Biochemist: A histidine on a helix of the target, a C-type lectin domain-containing protein from Percomorphaceae, faces our nanobody. Each chain is numbered sequentially, without an antibody scheme.

The target: FRYFGTFRTWARAERDCLSLGAQLASVHSFLEHHQIQNLISESGGGNQETWIGASDAEENSIWFWSDGTIFQFTSWCGGQPNNAGGKQSCVVMNHSVNACWNDEQCTASRPYVCVKKR

The starting nanobody: QVQLQESGGGLVQAGGSLRLSCAASGNTSNINVTGWYRQAPGKERELVASITSGGSTYYADSVKGRFTISRDNAKNTVYLQMNSLKPEDTAVYYCAALISYYDPDDGWYGEYEEYWGQGTQVTVSS

Folding the sequences together gives this model.
Amino acid sequence: FRYFGTFRTWARAERDCLSLGAQLASVHSFLEHHQIQNLISESGGGNQETWIGASDAEENSIWFWSDGTIFQFTSWCGGQPNNAGGKQSCVVMNHSVNACWNDEQCTASRPYVCVKKR
Amino acid sequence: QVQLQESGGGLVQAGGSLRLSCAASGNTSNINVTGWYRQAPGKERELVASITSGGSTYYADSVKGRFTISRDNAKNTVYLQMNSLKPEDTAVYYCAALISYYDPDDGWYGEYEEYWGQGTQVTVSS
């Protein structure tokens, strides 16, 4: 896992991760969620909303991880996902003080976390 | 490998206190997060609290202000101090640890591995 403070759209963030032999991070437990939040904070990201590898762009409300792992664990903020404006198909973490998840337009620019699969 | 040993569970009256301990042994230098979960009869397992190697803490809303998680690095032990206990706190409490190796040569953390203890019973009588 590694944090990148460069602002990218979701797709460009995934491509940057792929160029490093990585993918946008998937999250599968509360402990993983807490560690990724801590990684962002220690890397100088503070409370900045940060891309993770979840998307429902192919079919609304059908979420998947870009790394192909099963989408089961979630940490949504209250009332999320809401697909505000009908165009929010990508996921940020650090949406609020609890570092919870929010759906966001995939064309928004955010920093991101990559994970290497070995 | 990492092994986790819970201790400190037992029977306590409502309003009382207990301190749970999670002692880690084995390759403990790469523990990134340690957490406490609980599972009451007929309920799903829930996260209670967690603490990172850097000292960042999380608490479930149901235990905020009553429970405190802490770590003693010299003993490789994580504690859960449980105060103002209620009958609804009755559960088996599990320690879990998240491990990832940091590679300083490339600046990446490896994939996470998660290890679990055997559980300790906490019973709060009314």

How do they meet?

Structural biologist: That histidine is the target's His34, hydrogen-bonded to the binder's Ser50 and Ser56. The binder's CDR3 reaches along the same helix and over to the target's strand residues Phe1 and Arg2. All structures and outcomes here are computed, with no assay behind them. Each step tests a binder substitution against the reference, the best design so far.

Biochemist: What does T52Y do to affinity?

Structural biologist: It lowers the predicted affinity. Thr52 in CDR2 rests against the target's His34 and Asn38. Tyrosine may be too large there, but the variant has no reliable pose to inspect.

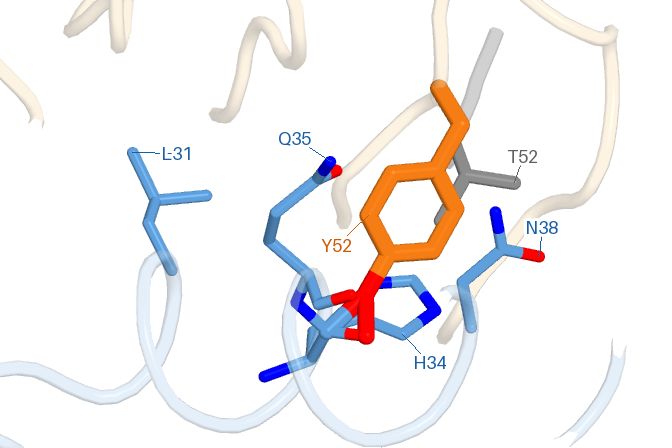
T52Y, with the old side chain gray, the new one orange and the target's Leu31, His34, Gln35 and Asn38 blue. Here and below, any dashes link polar atoms that lie close in one sampled model; the text counts only contacts that most of the models share.

Biochemist: How would you classify G54E?

Structural biologist: Neutral, as predicted. Gly54 in CDR2 has no consistent partner. Glutamate touches the target's Glu42, but their like charges may cancel any benefit.

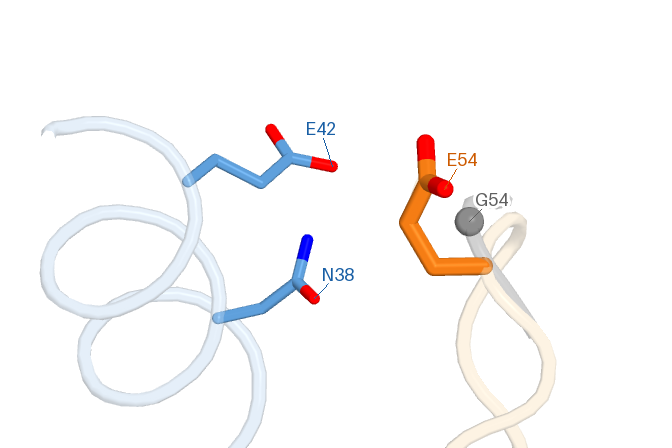
G54E with the target's Asn38 and Glu42.

Biochemist: What does D106Y do to binding?

Structural biologist: Nothing notable in the model. Asp106 in CDR3 has a backbone hydrogen bond with the target's Arg2, which tyrosine merely grazes. The reference stays.

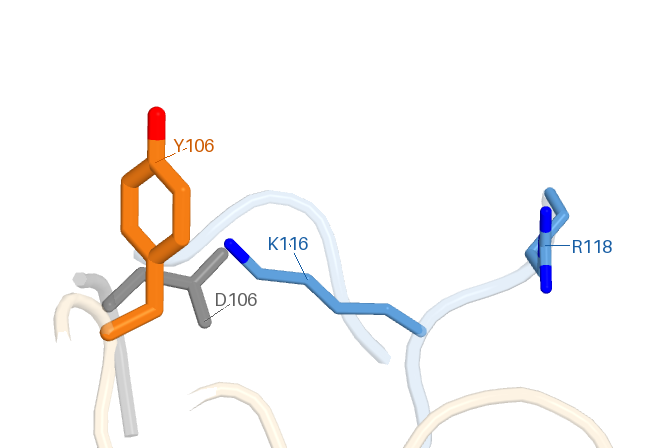
D106Y with the target's Lys116 and Arg118.

Biochemist: Would W108F make the binder better?

Structural biologist: Probably, by the prediction, and it becomes the reference. This CDR3 ring sits among the target's Phe1, Arg2, Phe4, Ala22, Cys114, Val115 and Lys116. Phenylalanine keeps those and gives up the target's Leu20, so the smaller ring may simply fit more comfortably.

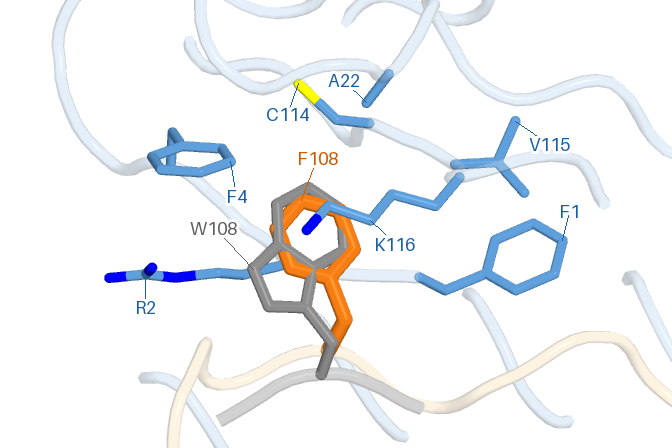
W108F amid the target's Phe1, Arg2, Phe4, Ala22, Cys114, Val115 and Lys116.

Biochemist: Is S56N likely to harm binding?

Structural biologist: No, it is predicted to be neutral. This CDR2 position trades a hydrogen bond to the target's His34 for one to Asn38, apparently an even exchange. Serine stays.

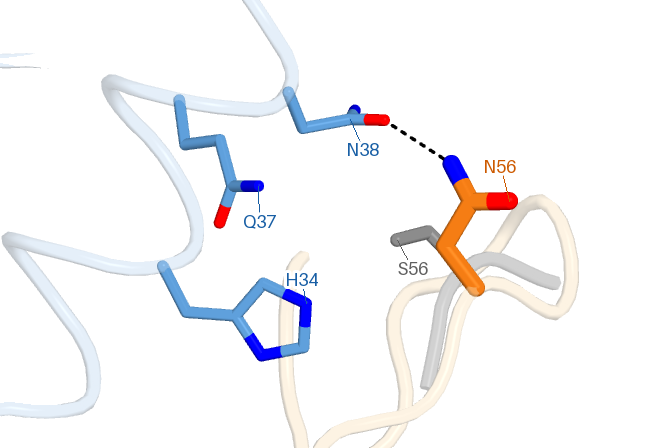
S56N with the target's His34, Gln37 and Asn38.

Biochemist: How does T52H affect affinity?

Structural biologist: It raises the computed affinity and is carried forward. Histidine keeps threonine's packing on the target's His34 and Asn38 and adds hydrogen bonds to Gln35 and Asn38. The binder's Ser56 now bonds to that asparagine too. This polar network plausibly outweighs some lost CDR3 packing on the target's Phe4 and Gln35.

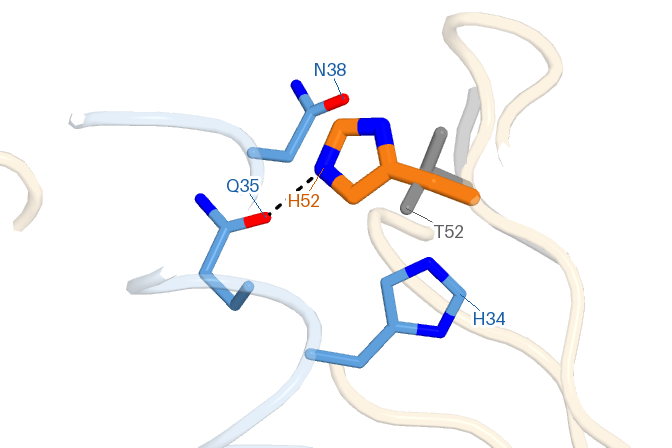
T52H with the target's His34, Gln35 and Asn38.

Biochemist: Which class does G35Y fall into?

Structural biologist: Strongly affinity-reducing, in the prediction. Gly35 in CDR1 just brushes the target's Leu31, and tyrosine leaves no dependable pose. I suspect the helix passes too close to admit a ring.

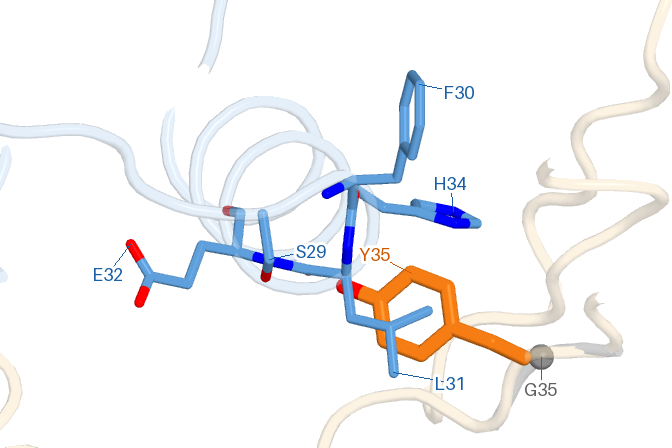
G35Y laid onto the earlier design's pose, with the target's Ser29, Phe30, Leu31, Glu32 and His34.

Biochemist: What happens to binding with S50G?

Structural biologist: Modelled binding weakens sharply. Glycine removes the CDR2 hydroxyl that bonds to the target's His34, and the pose becomes uncertain. That bond may help position the binder.

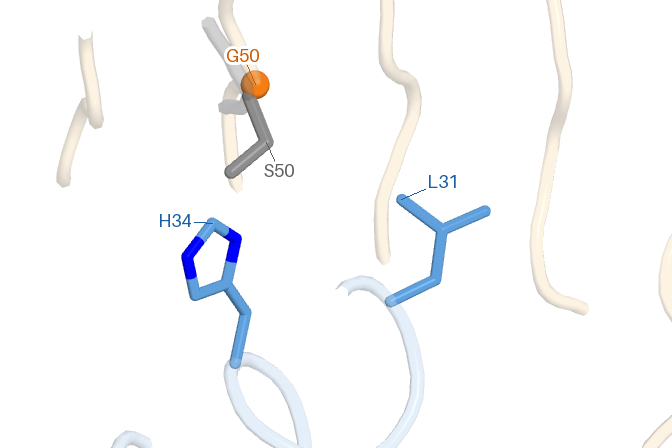
S50G with the target's Leu31 and His34.

Biochemist: Would L98A be an improvement?

Structural biologist: Probably not; the prediction looks worse. Leu98 in CDR3 covers the target's Leu31, Glu32 and Gln35, while alanine reaches only Leu31. Lost packing is the likely cost, even though the binder's Glu111 picks up the target's Lys117.

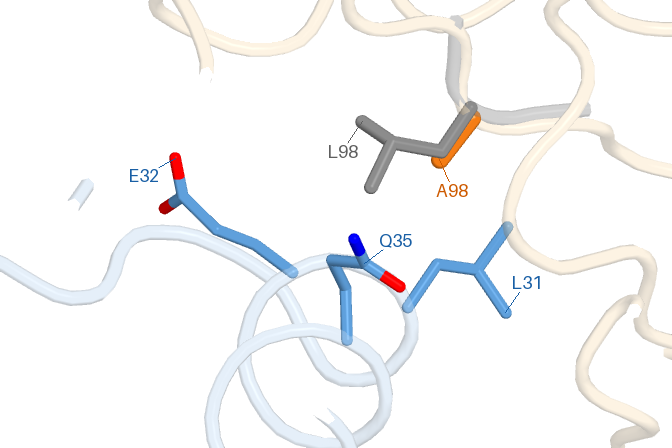
L98A with the target's Leu31, Glu32 and Gln35.

Biochemist: Is G35E likely to be harmful?

Structural biologist: Yes, it is predicted to be very harmful. Unlike glycine, glutamate hydrogen-bonds to the target's His34, but the pose shifts. The binder's Asn32 and Val33 lose helix contacts, and its Glu111 approaches the like-charged target Glu32. New CDR3 backbone bonds to the target's Gln35 don't rescue it. As with tyrosine, there seems to be too little room.

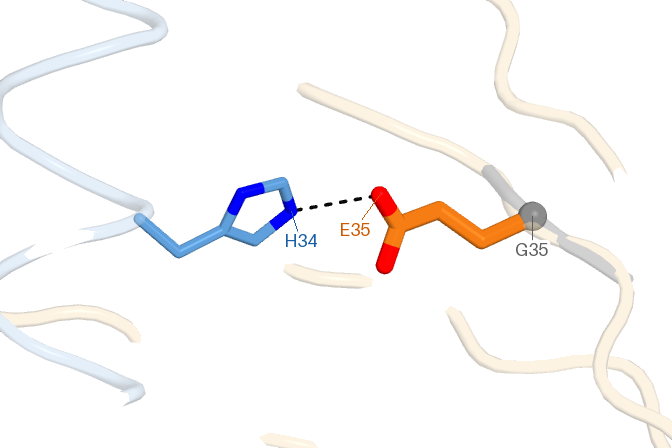
G35E with the target's His34, the old binder laid onto the new pose.

Biochemist: What does H52N do to affinity?

Structural biologist: It greatly lowers the predicted affinity. Asparagine only touches the target's Asn38, losing histidine's hydrogen bonds and its packing on His34 and Gln35. The binder's Val33 and Ser56 also lose hold of the target's His34, suggesting that the ring supports its neighbors.

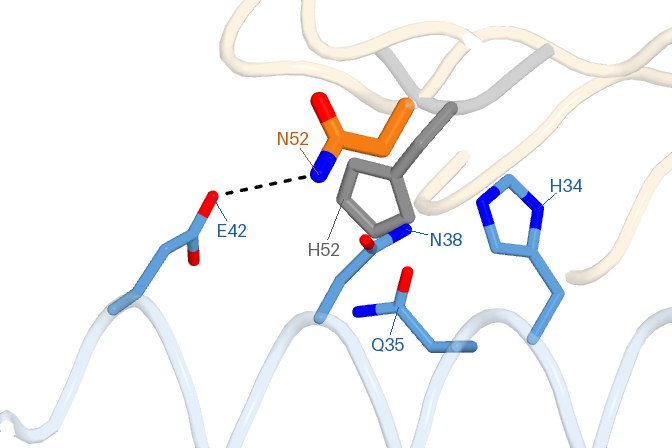
H52N with the target's His34, Gln35, Asn38 and Glu42.

Biochemist: How would you classify Y112Q?

Structural biologist: Affinity-enhancing in the model, so it joins the reference. Tyr112 in CDR3 touches the target's Phe1, and glutamine reaches Glu32 as well. The binder's Glu114 also no longer sits close to that acid, which may ease repulsion. The gain comes although the binder's His52 loses the target's Gln35.

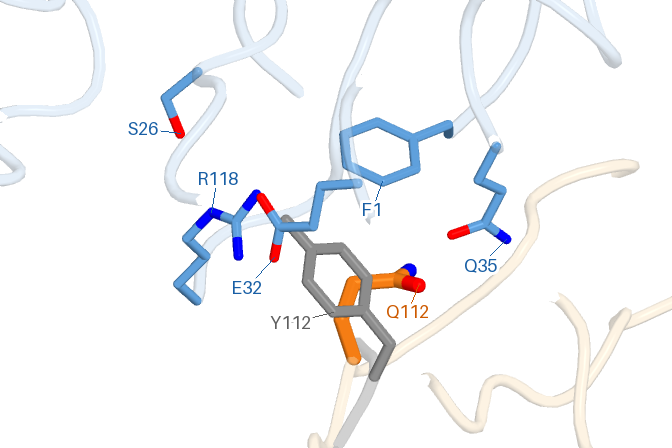
Y112Q with the target's Phe1, Ser26, Glu32, Gln35 and Arg118.

Biochemist: What does S50N do to binding?

Structural biologist: It weakens predicted binding severely, and no trustworthy pose emerges. Asparagine can form hydrogen bonds, but may be too big to replace serine against the target's His34. Together with the glycine result, this suggests that both small size and a hydroxyl matter.

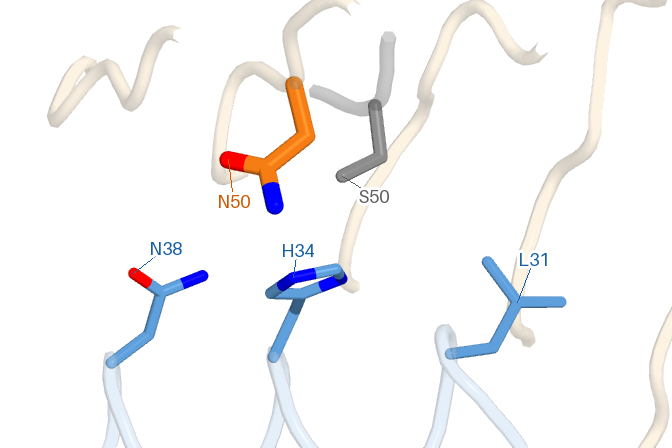
S50N with the target's Leu31, His34 and Asn38.

Biochemist: Would H52Q make the binder better?

Structural biologist: Probably not; it is predicted to be far worse. Like histidine, glutamine lies against the target's His34 and Asn38 and hydrogen-bonds to the latter. The binder's Ser56 loses its bond to that asparagine, but this hardly explains so large a drop. Perhaps the compact ring's rigidity matters.

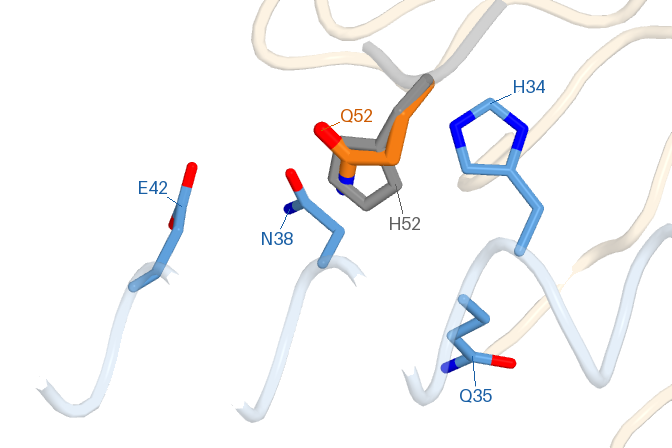
H52Q with the target's His34, Gln35, Asn38 and Glu42.

Biochemist: Is E111N likely to hurt?

Structural biologist: No, it is expected to help, and it is kept. Neither side chain at this CDR3 position touches the target consistently, and the binder's Gln112 loses the target's Glu32, so contacts don't explain the gain. Shedding negative charge is one possibility.

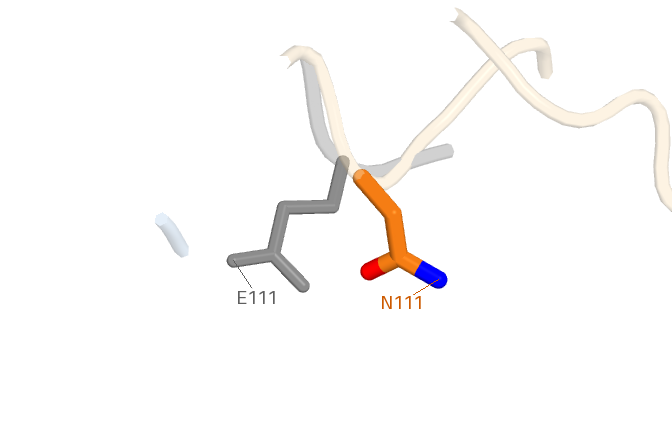
E111N, with no target residue close enough to be drawn.

Biochemist: How does S100R affect affinity?

Structural biologist: Computed affinity falls steeply. Ser100 in CDR3 hydrogen-bonds to the target's Gln35, whereas arginine only leans on it. A long, charged side chain seems poorly suited to this short-range bond.

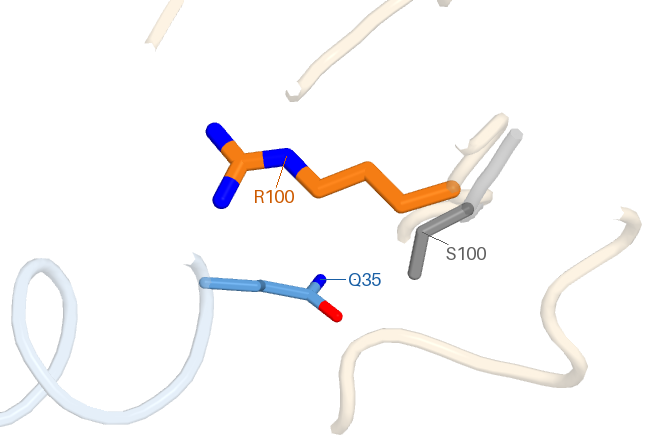
S100R with the target's Gln35.

Biochemist: Which class does Y109M fall into?

Structural biologist: Strongly affinity-reducing, as modelled. Methionine preserves this CDR3 position's main-chain hydrogen bond with the target's Phe1 but loses tyrosine's contact with Leu39. The broad ring probably links strand and helix in a way a flexible chain cannot.

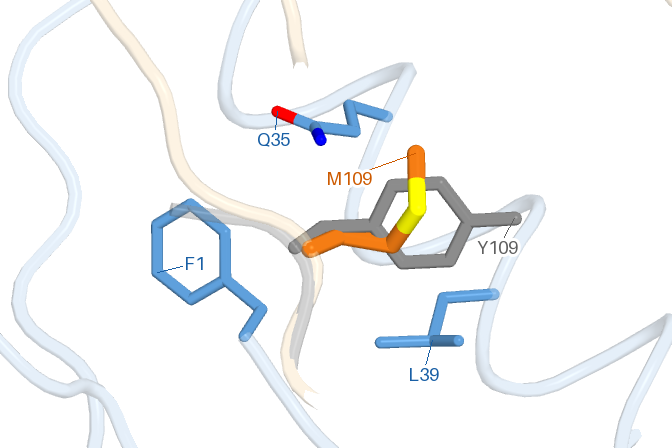
Y109M with the target's Phe1, Gln35 and Leu39.

Biochemist: What does S56N do to binding in the present reference?

Structural biologist: Predicted binding again holds steady. Asparagine retains the backbone bond with the target's His34 but drops serine's side-chain bonds to His34 and Asn38. Those appear dispensable, though the reference keeps serine.

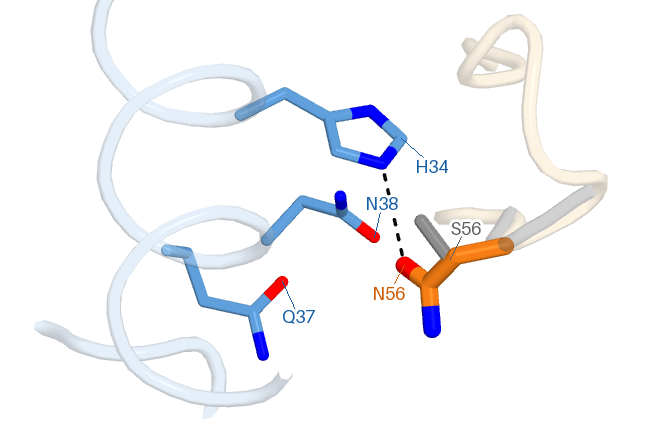
S56N with the target's His34, Gln37 and Asn38.

Biochemist: Which design comes out best overall?

Structural biologist: T52H/W108F/E111N/Y112Q, which is predicted to bind far better than the start, with a confidently modelled interface.

Its sequence: QVQLQESGGGLVQAGGSLRLSCAASGNTSNINVTGWYRQAPGKERELVASIHSGGSTYYADSVKGRFTISRDNAKNTVYLQMNSLKPEDTAVYYCAALISYYDPDDGFYGNQEEYWGQGTQVTVSS

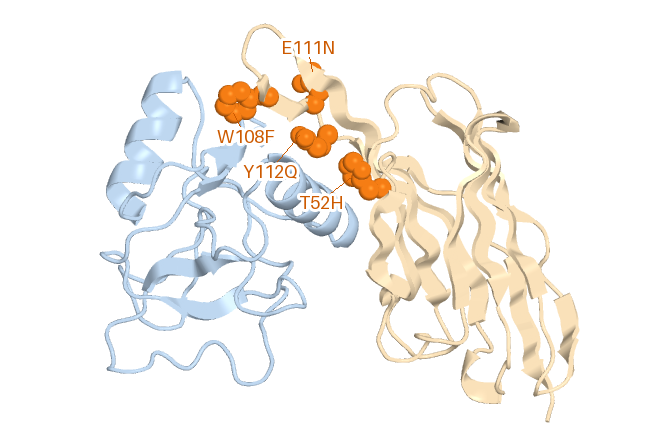
The final complex, with the target pale blue, the binder pale orange and side chains that differ from the start as orange spheres.

Biochemist: So what does this target want from a binder?

Structural biologist: Against the helix bearing the target's Leu31, His34, Gln35 and Asn38, the predictions favor a close fit. On the binder, that means glycine at 35, small serine hydroxyls at 50 and 100, a compact hydrogen-bonding histidine at 52 and leucine's bulk at 98.

Around the target's Phe1, they favor aromatic rings, with phenylalanine over tryptophan at binder position 108 and tyrosine at 109 reaching the target's Leu39. Neutral amides are preferred at binder positions 111 and 112, while 54, 56 and 106 tolerate the substitutions tried.

They argue against enlarging binder positions 35, 50 or 100, stripping the hydroxyl from 50, trimming 98, replacing the ring at 109, or putting tyrosine or an amide at 52.